The target is a UspA domain-containing protein.

Target sequence: MFTFVVGIDTDVGRAETQAETIASMPLEADEVTAVLVHSFAENREGGTVEQVKSVRVAQSRLEDAGIEVTPEGYGGDAAKAILNVADDYDADQIVVAGRKRTPTGKVLFGSVTQSVILDTERPVLVCSGDD

Starting minibinder: HYVKKAYISPNNKLPGTHPIDYEPKTFELDDEEDEDDQLFYFEWVVQKDGKWSALDVYAESDNVLEATAELTRLLRKETGADAVAFTKVKFIR

The predicted pose of the binder on its target:
Amino acid sequence: MFTFVVGIDTDVGRAETQAETIASMPLEADEVTAVLVHSFAENREGGTVEQVKSVRVAQSRLEDAGIEVTPEGYGGDAAKAILNVADDYDADQIVVAGRKRTPTGKVLFGSVTQSVILDTERPVLVCSGDD
Amino acid sequence: HYVKKAYISPNNKLPGTHPIDYEPKTFELDDEEDEDDQLFYFEWVVQKDGKWSALDVYAESDNVLEATAELTRLLRKETGADAVAFTKVKFIR
């Protein structure tokens, strides 16, 4: 069983890109599982992780490809949540979203993405919106 | 090895990255000819001493998912990078 841990923020487009990238790989869907990790702000509105639109969109896309999905919601630091979940599930690969290129062409990683890349030895895929 | 053959070269044209002085290199990790092997392109970024550099990798493999783990380890060793990630994966054939 190959396990993805996917860091999902609130942006629906980035979540769709992450899910589409996974779903488009030449993989056997019944040999793959995905854990979707979303970190809530401390003063969240009392919703569950399944109520977050970006999570629902990513889950639906992966399930349409036949991939088993487990959504996980946490409070606090998003990078720590992603890394802890990856350790808990013994993830084979972490998937995070990148930022689009700036008008000057500079590639920027958000602080969560950079922290994840720097703090793990697991393979990391950084999805971008223009691929 | 899941990666049978890999070709690694600098991508010094990716904006926002520091140029890397890396001589293009082929790794033949398993020389068996397999009709099921696929060719993938990966765009990788590596960070060393706080600077990001980019590399192009073409890899022959029958399992793209397992190949990412082997390529992660190979690129860390080959570049001495503190961290590696890939930003593109493309099936070629």
């Amino acid at each position: 069983m190959f396990t993805f841990v996917v860091g999902i923020d609130t942006d629906v487009g980035r979540a769709e890109t992450q899910a589409e990238t996974i779903a488009s790989m030449p993989l056997e869907a019944d040999e793959v599982t995905a854990v979707l990790v979303h970190s809530f702000a401390e003063n969240r509105e009392g919703g569950t992780v399944e109520q977050v639109k970006s999570v629902r969109v990513a889950q639906s896309r992966l399930e349409d490809a036949g991939i088993e999905v487990t959504p996980e919601g946490y409070g606090g630091d998003a990078a720590k949540a992603i890394l802890n979940v990856a350790d808990d599930y013994d993830a084979d690969q972490i998937v995070v979203a990148g930022r689009k290129r700036t008008p000057t062409g500079k590639v920027l990683f958000g602080s969560v993405t950079q922290s994840v890349i720097l703090d793990t030895e697991r393979p990391v895929l950084v999805c971008s919106g223009d691929d | 090895h899941y990666v049978k053959k890999a070709y690694i070269s600098p991508n010094n044209k990716l904006p926002g990255t520091h140029p890397i002085d890396y001589e293009p290199k082929t790794f033949e990790l398993d020389d068996e000819e397999d009709e099921d092997d696929q060719l993938f392109y990966f765009e990788w970024v590596v960070q060393k001493d706080g600077k990001w550099s980019a590399l192009d990798v073409y890899a022959e493999s029958d399992n793209v998912l397992e190949a990412t783990a082997e390529l992660t380890r190979l690129l860390r060793k080959e570049t001495g990078a503190d961290a590696v990630a890939f930003t593109k994966v493309k099936f070629i054939r």

Every structure and binding outcome here is predicted, and none is measured.

How would binding shift if the binder took on Ala83 to Trp?

Result: It would likely weaken. Either side chain rests against the target's Ile117 and Leu118, but elsewhere binder Val64 leaves target Pro26 and binder Val89 meets target Met25. This suggests that the bulky ring nudges the binder out of place. The starting design remains the running best.

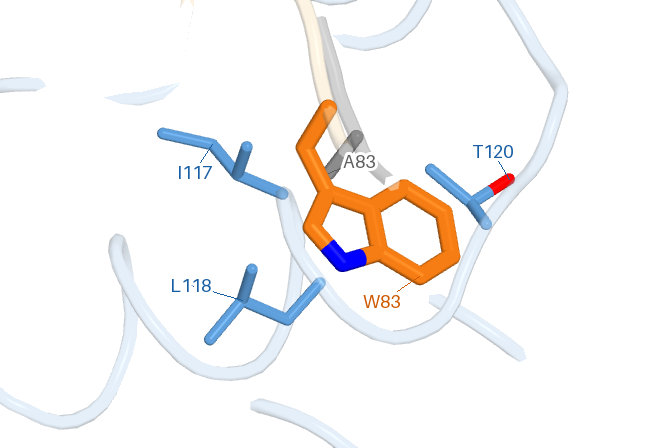
Ala83 to Trp, with the old side chain in gray, the new one in orange, and target Ile117, Leu118 and Thr120 in blue. Dashes in these pictures mark polar contacts in a single prediction; some don't hold up in repeat predictions, and the text doesn't count them.

Should Val64 to Ile, in the binder's helix, be considered a gain-of-binding mutation?

Result: No, it is predicted to be neutral. Both branched, nonpolar side chains lie against target Pro26, and the extra carbon finds no new partner. Val64 stays.

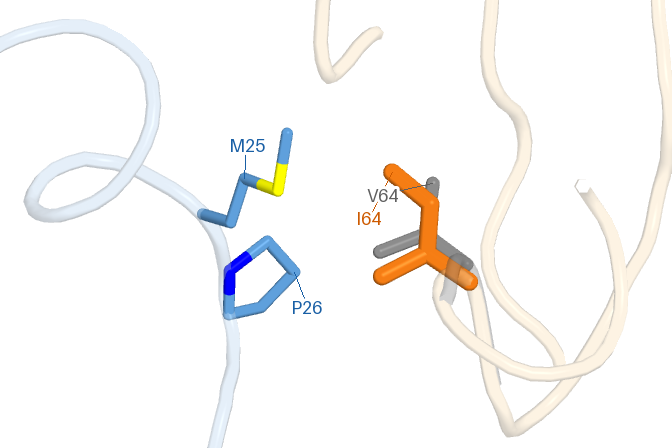
Val64 to Ile, with target Met25 and Pro26.

Would combining Val45 to Phe, Leu65 to Ala and Arg76 to Asn hurt how the binder sticks?

Result: Yes, it is predicted to hurt badly. In the running best, these positions respectively touch target Phe109, touch target Phe2 and hydrogen-bond to the backbone of target Thr120. The mutant cannot be placed reliably on the target, so its contacts are unknown. No single mutation can take the blame, and all are dropped.

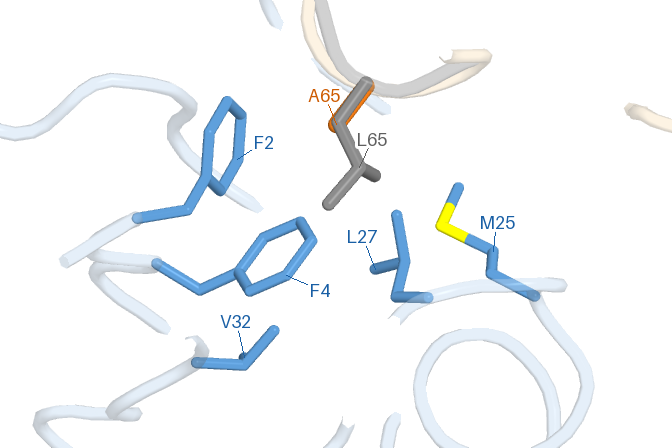
Leu65 to Ala, with target Phe2, Phe4 and Leu27.

Does the Arg76 to Lys design bind more tightly than the running best?

Result: No, it is expected to bind about as tightly. This helix position trades its hydrogen bond to the backbone of target Thr120 for a salt bridge with target Glu121. One polar interaction apparently makes up for the other, and Arg76 is retained.

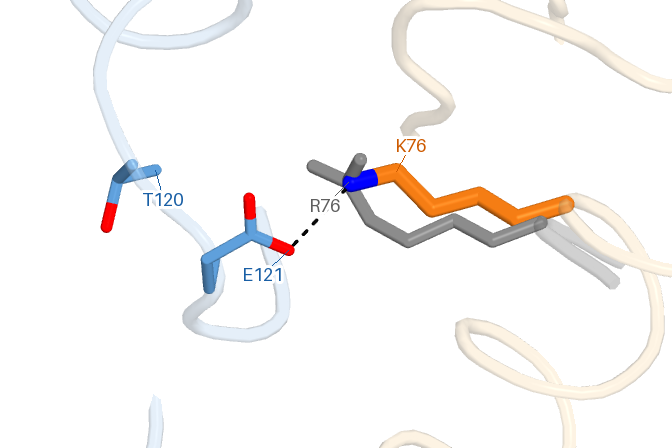
Arg76 to Lys, with target Thr120 and Glu121.

Does Gln38 to His, on the binder's third strand, compromise recognition of the target?

Result: No, predicted recognition is unaffected. Neither side chain makes lasting contact with the target, which probably explains the indifference. Gln38 stays.

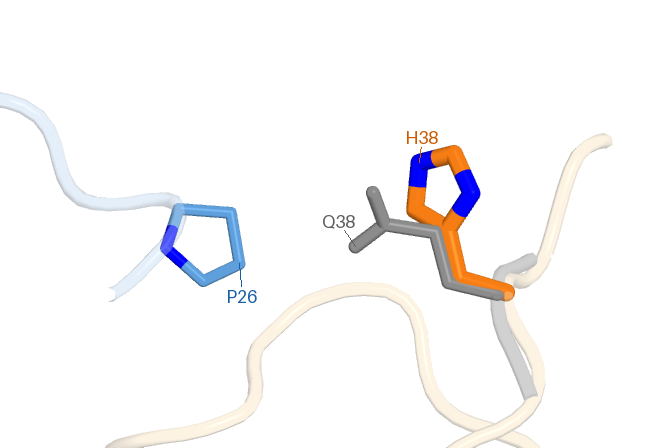
Gln38 to His, with target Pro26.

Where does Ala69 to Val belong: stronger binder, weaker binder or no change?

Result: Stronger binder, by prediction. From the binder's helix, alanine only grazes target Pro123. Valine settles against it, and binder Thr72 now does too. The larger nonpolar side chain plausibly fills a gap beside the proline ring. This design becomes the running best.

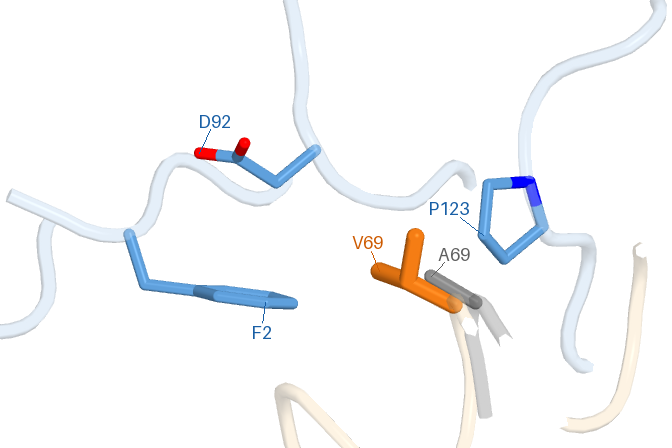
Ala69 to Val, with target Phe2, Asp92 and Pro123.

What would happen to binding with Gln47 to Phe, on the binder's third strand?

Result: It would probably strengthen greatly. Glutamine hardly reaches Leu118, on a target helix, whereas phenylalanine packs against it. An aromatic ring likely covers that greasy side chain better than a polar amide can. Phe47 joins Val69 in the running best.

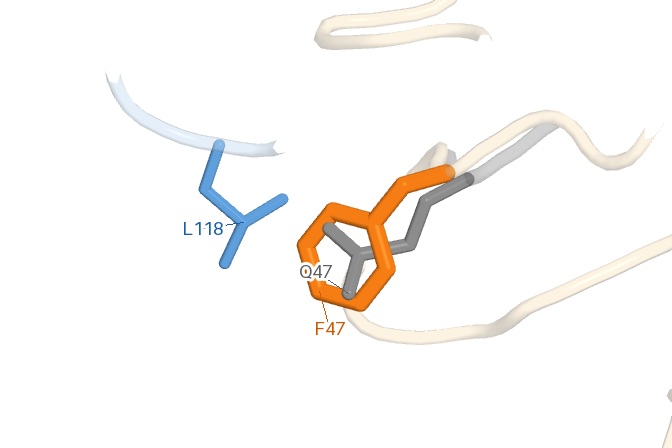
Gln47 to Phe, with target Leu118.

Does Phe86 to Arg, on the binder's fifth strand, count as a gain of binding?

Result: No, the predicted loss is large. The backbone hydrogen bonds to target Val124 and Val126 survive, as does contact with target Leu125, but packing against target Gln93 and Val124 goes. Binder Thr68 also loses its hydrogen bond to Gln93, although binder Val69 picks up target Phe2. A charge probably sits poorly in this largely nonpolar spot, and the mutation is discarded.

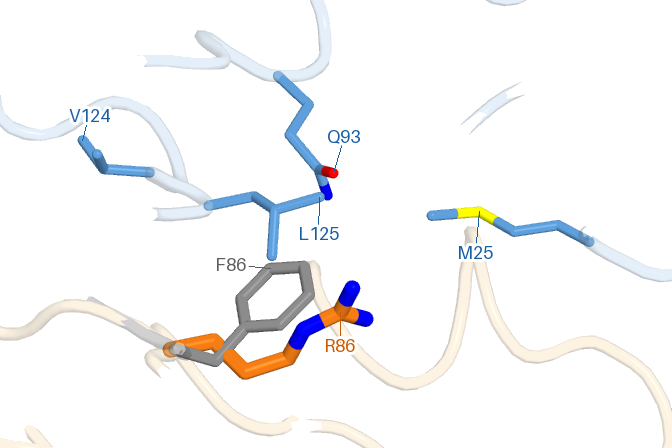
Phe86 to Arg, with target Gln93, Val124 and Leu125.

Would Val89 to Ile, further along that strand, hurt the binder's grip?

Result: No, it likely has no real effect. Valine brushes target Met25, and isoleucine brushes both Met25 and target Thr21, with neither packing firmly. The running best is unchanged.

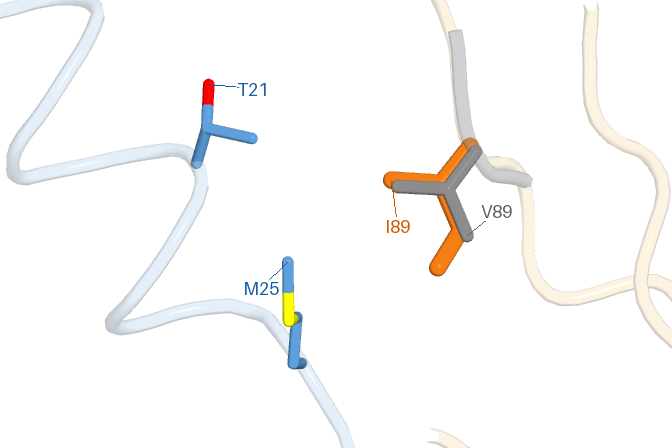
Val89 to Ile, with target Thr21 and Met25.

Does Pro15 to Asp, in a binder loop, give tighter binding than the running best?

Result: No, modelled binding is about the same. Proline lies against target Gly105 and shares a backbone hydrogen bond with target Val107, while aspartate only skims target Arg101 and Leu108. These loop contacts seem to contribute little. Pro15 stays.

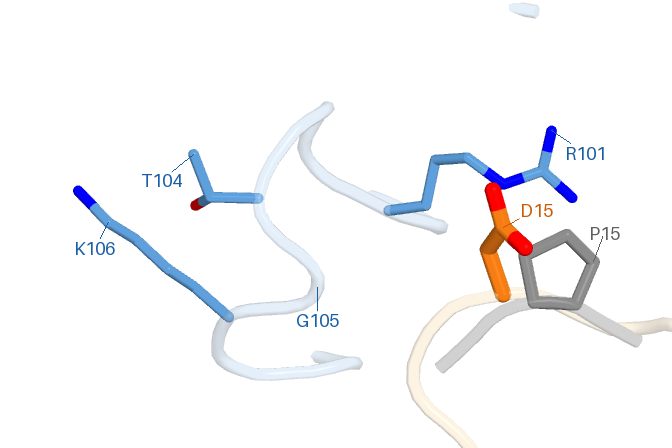
Pro15 to Asp, with target Arg101, Thr104, Gly105 and Lys106.

Is recognition of the target compromised by Ala83 to Val?

Result: Yes, predicted recognition suffers severely. Valine still touches target Ile117 and Leu118, but binder Val45 loses target Phe109 and binder Ala85 loses Ile117. Binder Arg76 also moves its hydrogen bond from the backbone of target Thr120 to that of Glu121. Since tryptophan fares poorly here too, this fifth-strand position appears to have room only for a small side chain. Ala83 is kept.

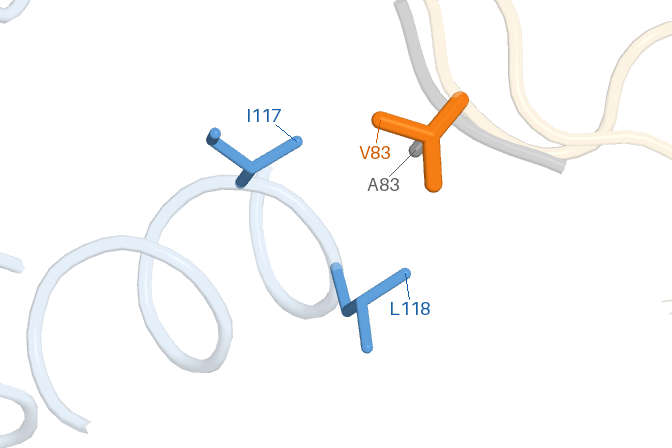
Ala83 to Val, with target Ile117 and Leu118.

Does Lys88 to Asp make a stronger binder, a weaker binder or no difference?

Result: No difference is predicted. Lys88 forms a salt bridge with target Asp131 in the starting design, but it has no persistent partner in the running best, and aspartate finds none either. That may be why reversing the charge is tolerated. Lys88 remains.

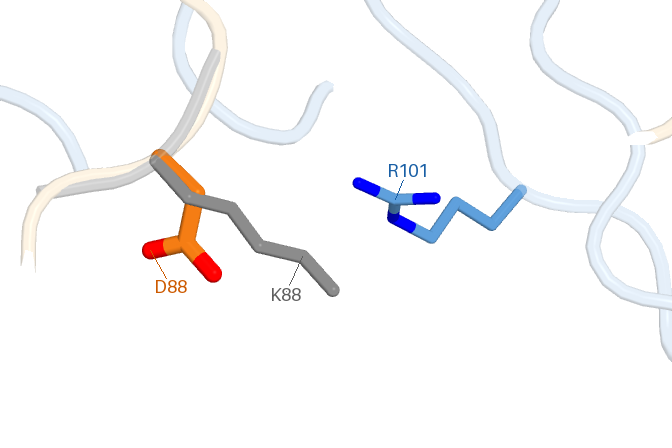
Lys88 to Asp, with target Arg101.

How would binding respond to Val64 to Phe in the binder's helix?

Result: It would probably not shift. The ring keeps valine's contact with target Pro26 and adds target Met25, so the contacts alone do not explain the lack of gain. Valine, isoleucine and phenylalanine all appear adequate, and valine stays.

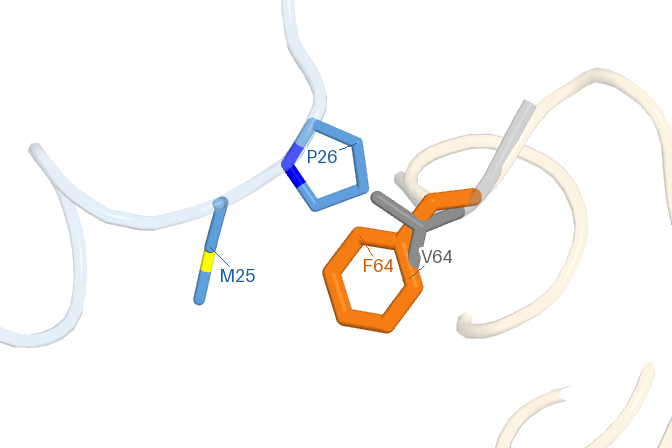
Val64 to Phe, with target Met25 and Pro26.

Is Leu65 to Lys, at the next helix position, a gain-of-binding mutation?

Result: No, it is predicted to lose binding. Leucine nestles among the target's Phe2, Phe4 and Leu27. Lysine keeps only Phe2 of these, while reaching target Val32 and forming a salt bridge with target Glu31. Elsewhere, binder Glu43 pairs with target Arg101 and binder Pro15 meets target Thr104. These additions apparently cannot replace leucine's fit in a hydrophobic patch, so Leu65 stays.

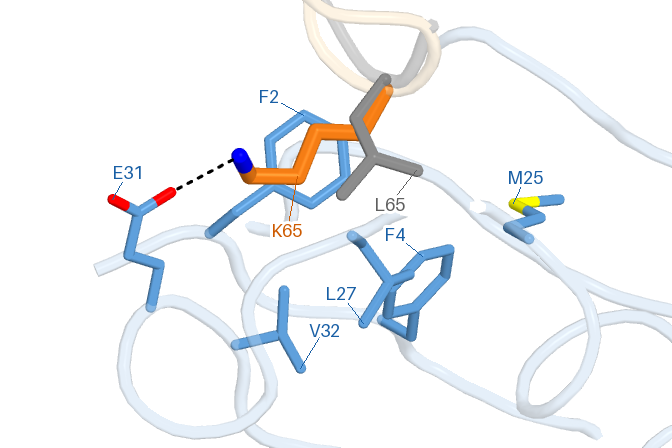
Leu65 to Lys, with target Phe2, Phe4, Leu27, Glu31 and Val32.

Would Gly16 to Gln, Ala85 to Lys and Phe86 to Asp together hurt how the binder sticks?

Result: Yes, the expected damage is large. Beforehand, binder Gly16 lightly touches target Lys106 and Val107, binder Ala85 sits against target Ile117 and Val124, and binder Phe86 pairs with the target strand holding Val124. Afterward, no dependable bound arrangement emerges. Placing charges against nonpolar surface is a plausible cause, though the individual effects cannot be separated. None is carried forward.

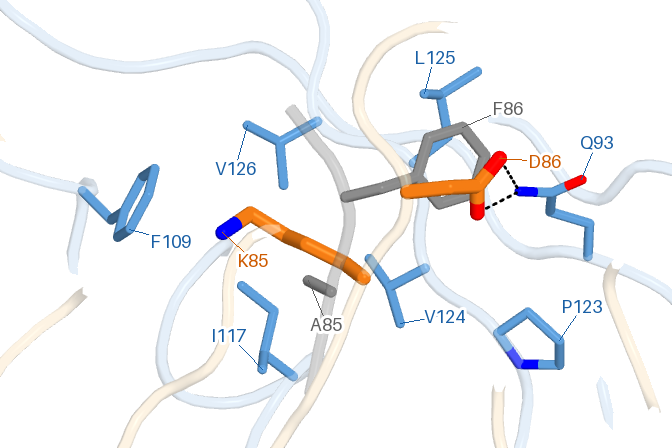
Phe86 to Asp and Ala85 to Lys, with target Ile117, Val124, Leu125 and Val126.

Does a design with Pro15 to Gln, Val84 to Trp and Lys88 to Asp bind more tightly than the running best?

Result: No, it is predicted to bind less tightly. Binder residue 15 keeps target Gly105 but loses its backbone bond to target Val107. Binder residue 84 still only grazes target Ile117 and Val124, and residue 88 remains unengaged.

Over in the binder's helix, Val69 and Thr72 come away from target Pro123, and Arg76 swaps its bond to target Thr120 for a salt bridge with target Glu121. Earlier neutral changes at 15 and 88 make Trp84 a suspect, but it is not tested alone. The set is dropped.

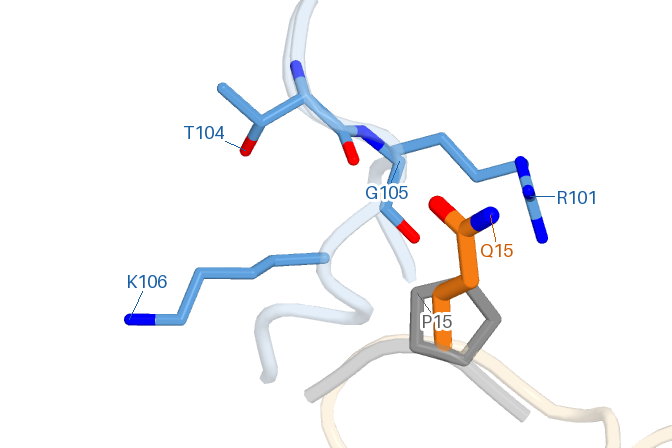
Pro15 to Gln, with target Arg101, Thr104, Gly105 and Lys106.

Does Val69 to Trp impair the binder's recognition of the target?

Result: No, computed recognition is about the same. Tryptophan keeps target Pro123, spreads onto target Asp92 and Arg122, and hydrogen-bonds to the Asp92 backbone. Binder Thr72 loses Pro123, which may offset those gains. Val69 stays.

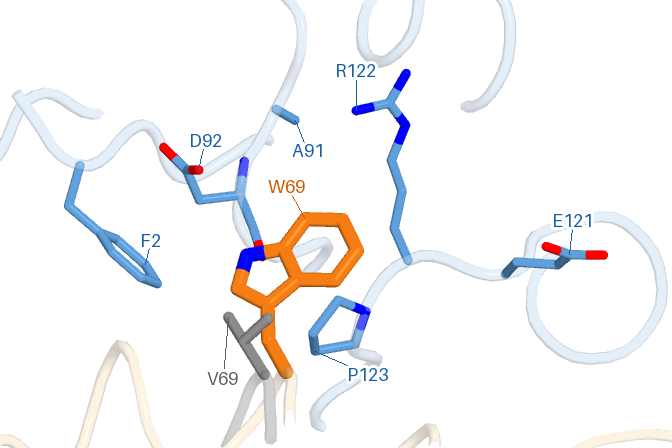
Val69 to Trp, with target Asp92, Arg122 and Pro123.

Which bin fits Thr68 to Gln, Phe86 to Ile and Val89 to Ile together: stronger binder, weaker binder or no change?

Result: Stronger binder, as modelled. Gln68 hydrogen-bonds to target Gln93, as threonine does. Ile86 gives up packing against target Gln93 and Val124 but keeps target Leu125 and the backbone bonds to target Val124 and Val126. Ile89 rests against Leu125, where valine only brushes target Met25.

Elsewhere, binder Pro15 gains target Thr104, binder Val64 gains Met25, and binder Glu43 forms a salt bridge with target Arg101. Val89 to Ile is neutral alone and the others are not tested singly, so the credit belongs to the combination, which becomes the running best.

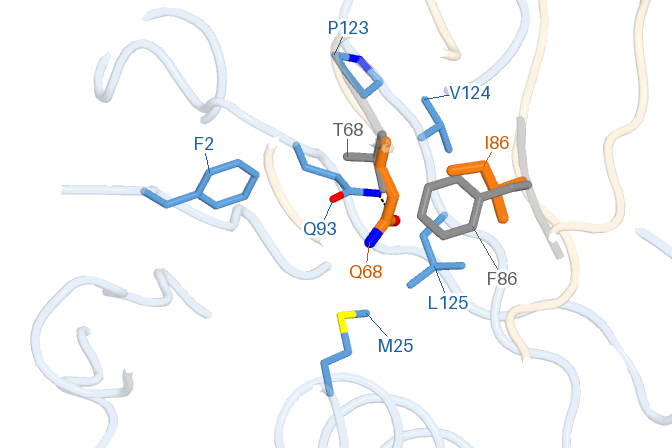
Phe86 to Ile and Thr68 to Gln, with target Gln93, Pro123, Val124 and Leu125.

The best design overall carries Gln47 to Phe, Thr68 to Gln, Ala69 to Val, Phe86 to Ile and Val89 to Ile, and it is predicted to bind far better than the start.

Its sequence: HYVKKAYISPNNKLPGTHPIDYEPKTFELDDEEDEDDQLFYFEWVVFKDGKWSALDVYAESDNVLEAQVELTRLLRKETGADAVAITKIKFIR

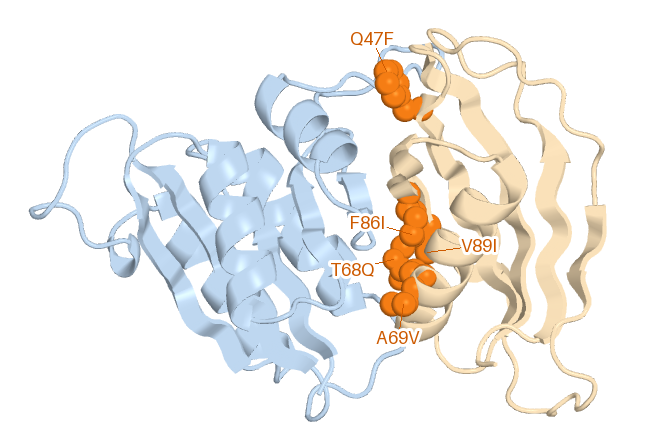
The whole final complex, with the target in pale blue, the binder in pale orange and the side chains that differ from the start as orange spheres.

For this target, the predictions favor a binder strand that pairs backbone to backbone with target Val124 and Val126, surrounded by well-fitted nonpolar side chains. On that strand, they favor alanine at 83, facing target Ile117 and Leu118, and a hydrophobic residue such as phenylalanine or isoleucine at 86, against target Leu125. The best design also keeps alanine at 85 and has isoleucine at 89.

Beyond the strand, they favor phenylalanine at binder position 47 to cover target Leu118, leucine at 65 for the target's Phe2, Phe4 and Leu27, and a nonpolar side chain larger than alanine at 69 for target Pro123. Polar residues suit binder position 68, which hydrogen-bonds to target Gln93, and 76, where arginine or lysine reaches target Thr120 or Glu121.

The changes to avoid are extra bulk at binder position 83 and positive charge at 65 or 86. Charges at 85 and 86 together, and tryptophan at 84, are suspect, though seen only alongside other mutations. The single substitutions tried at binder positions 15, 38, 64 and 88 make little predicted difference.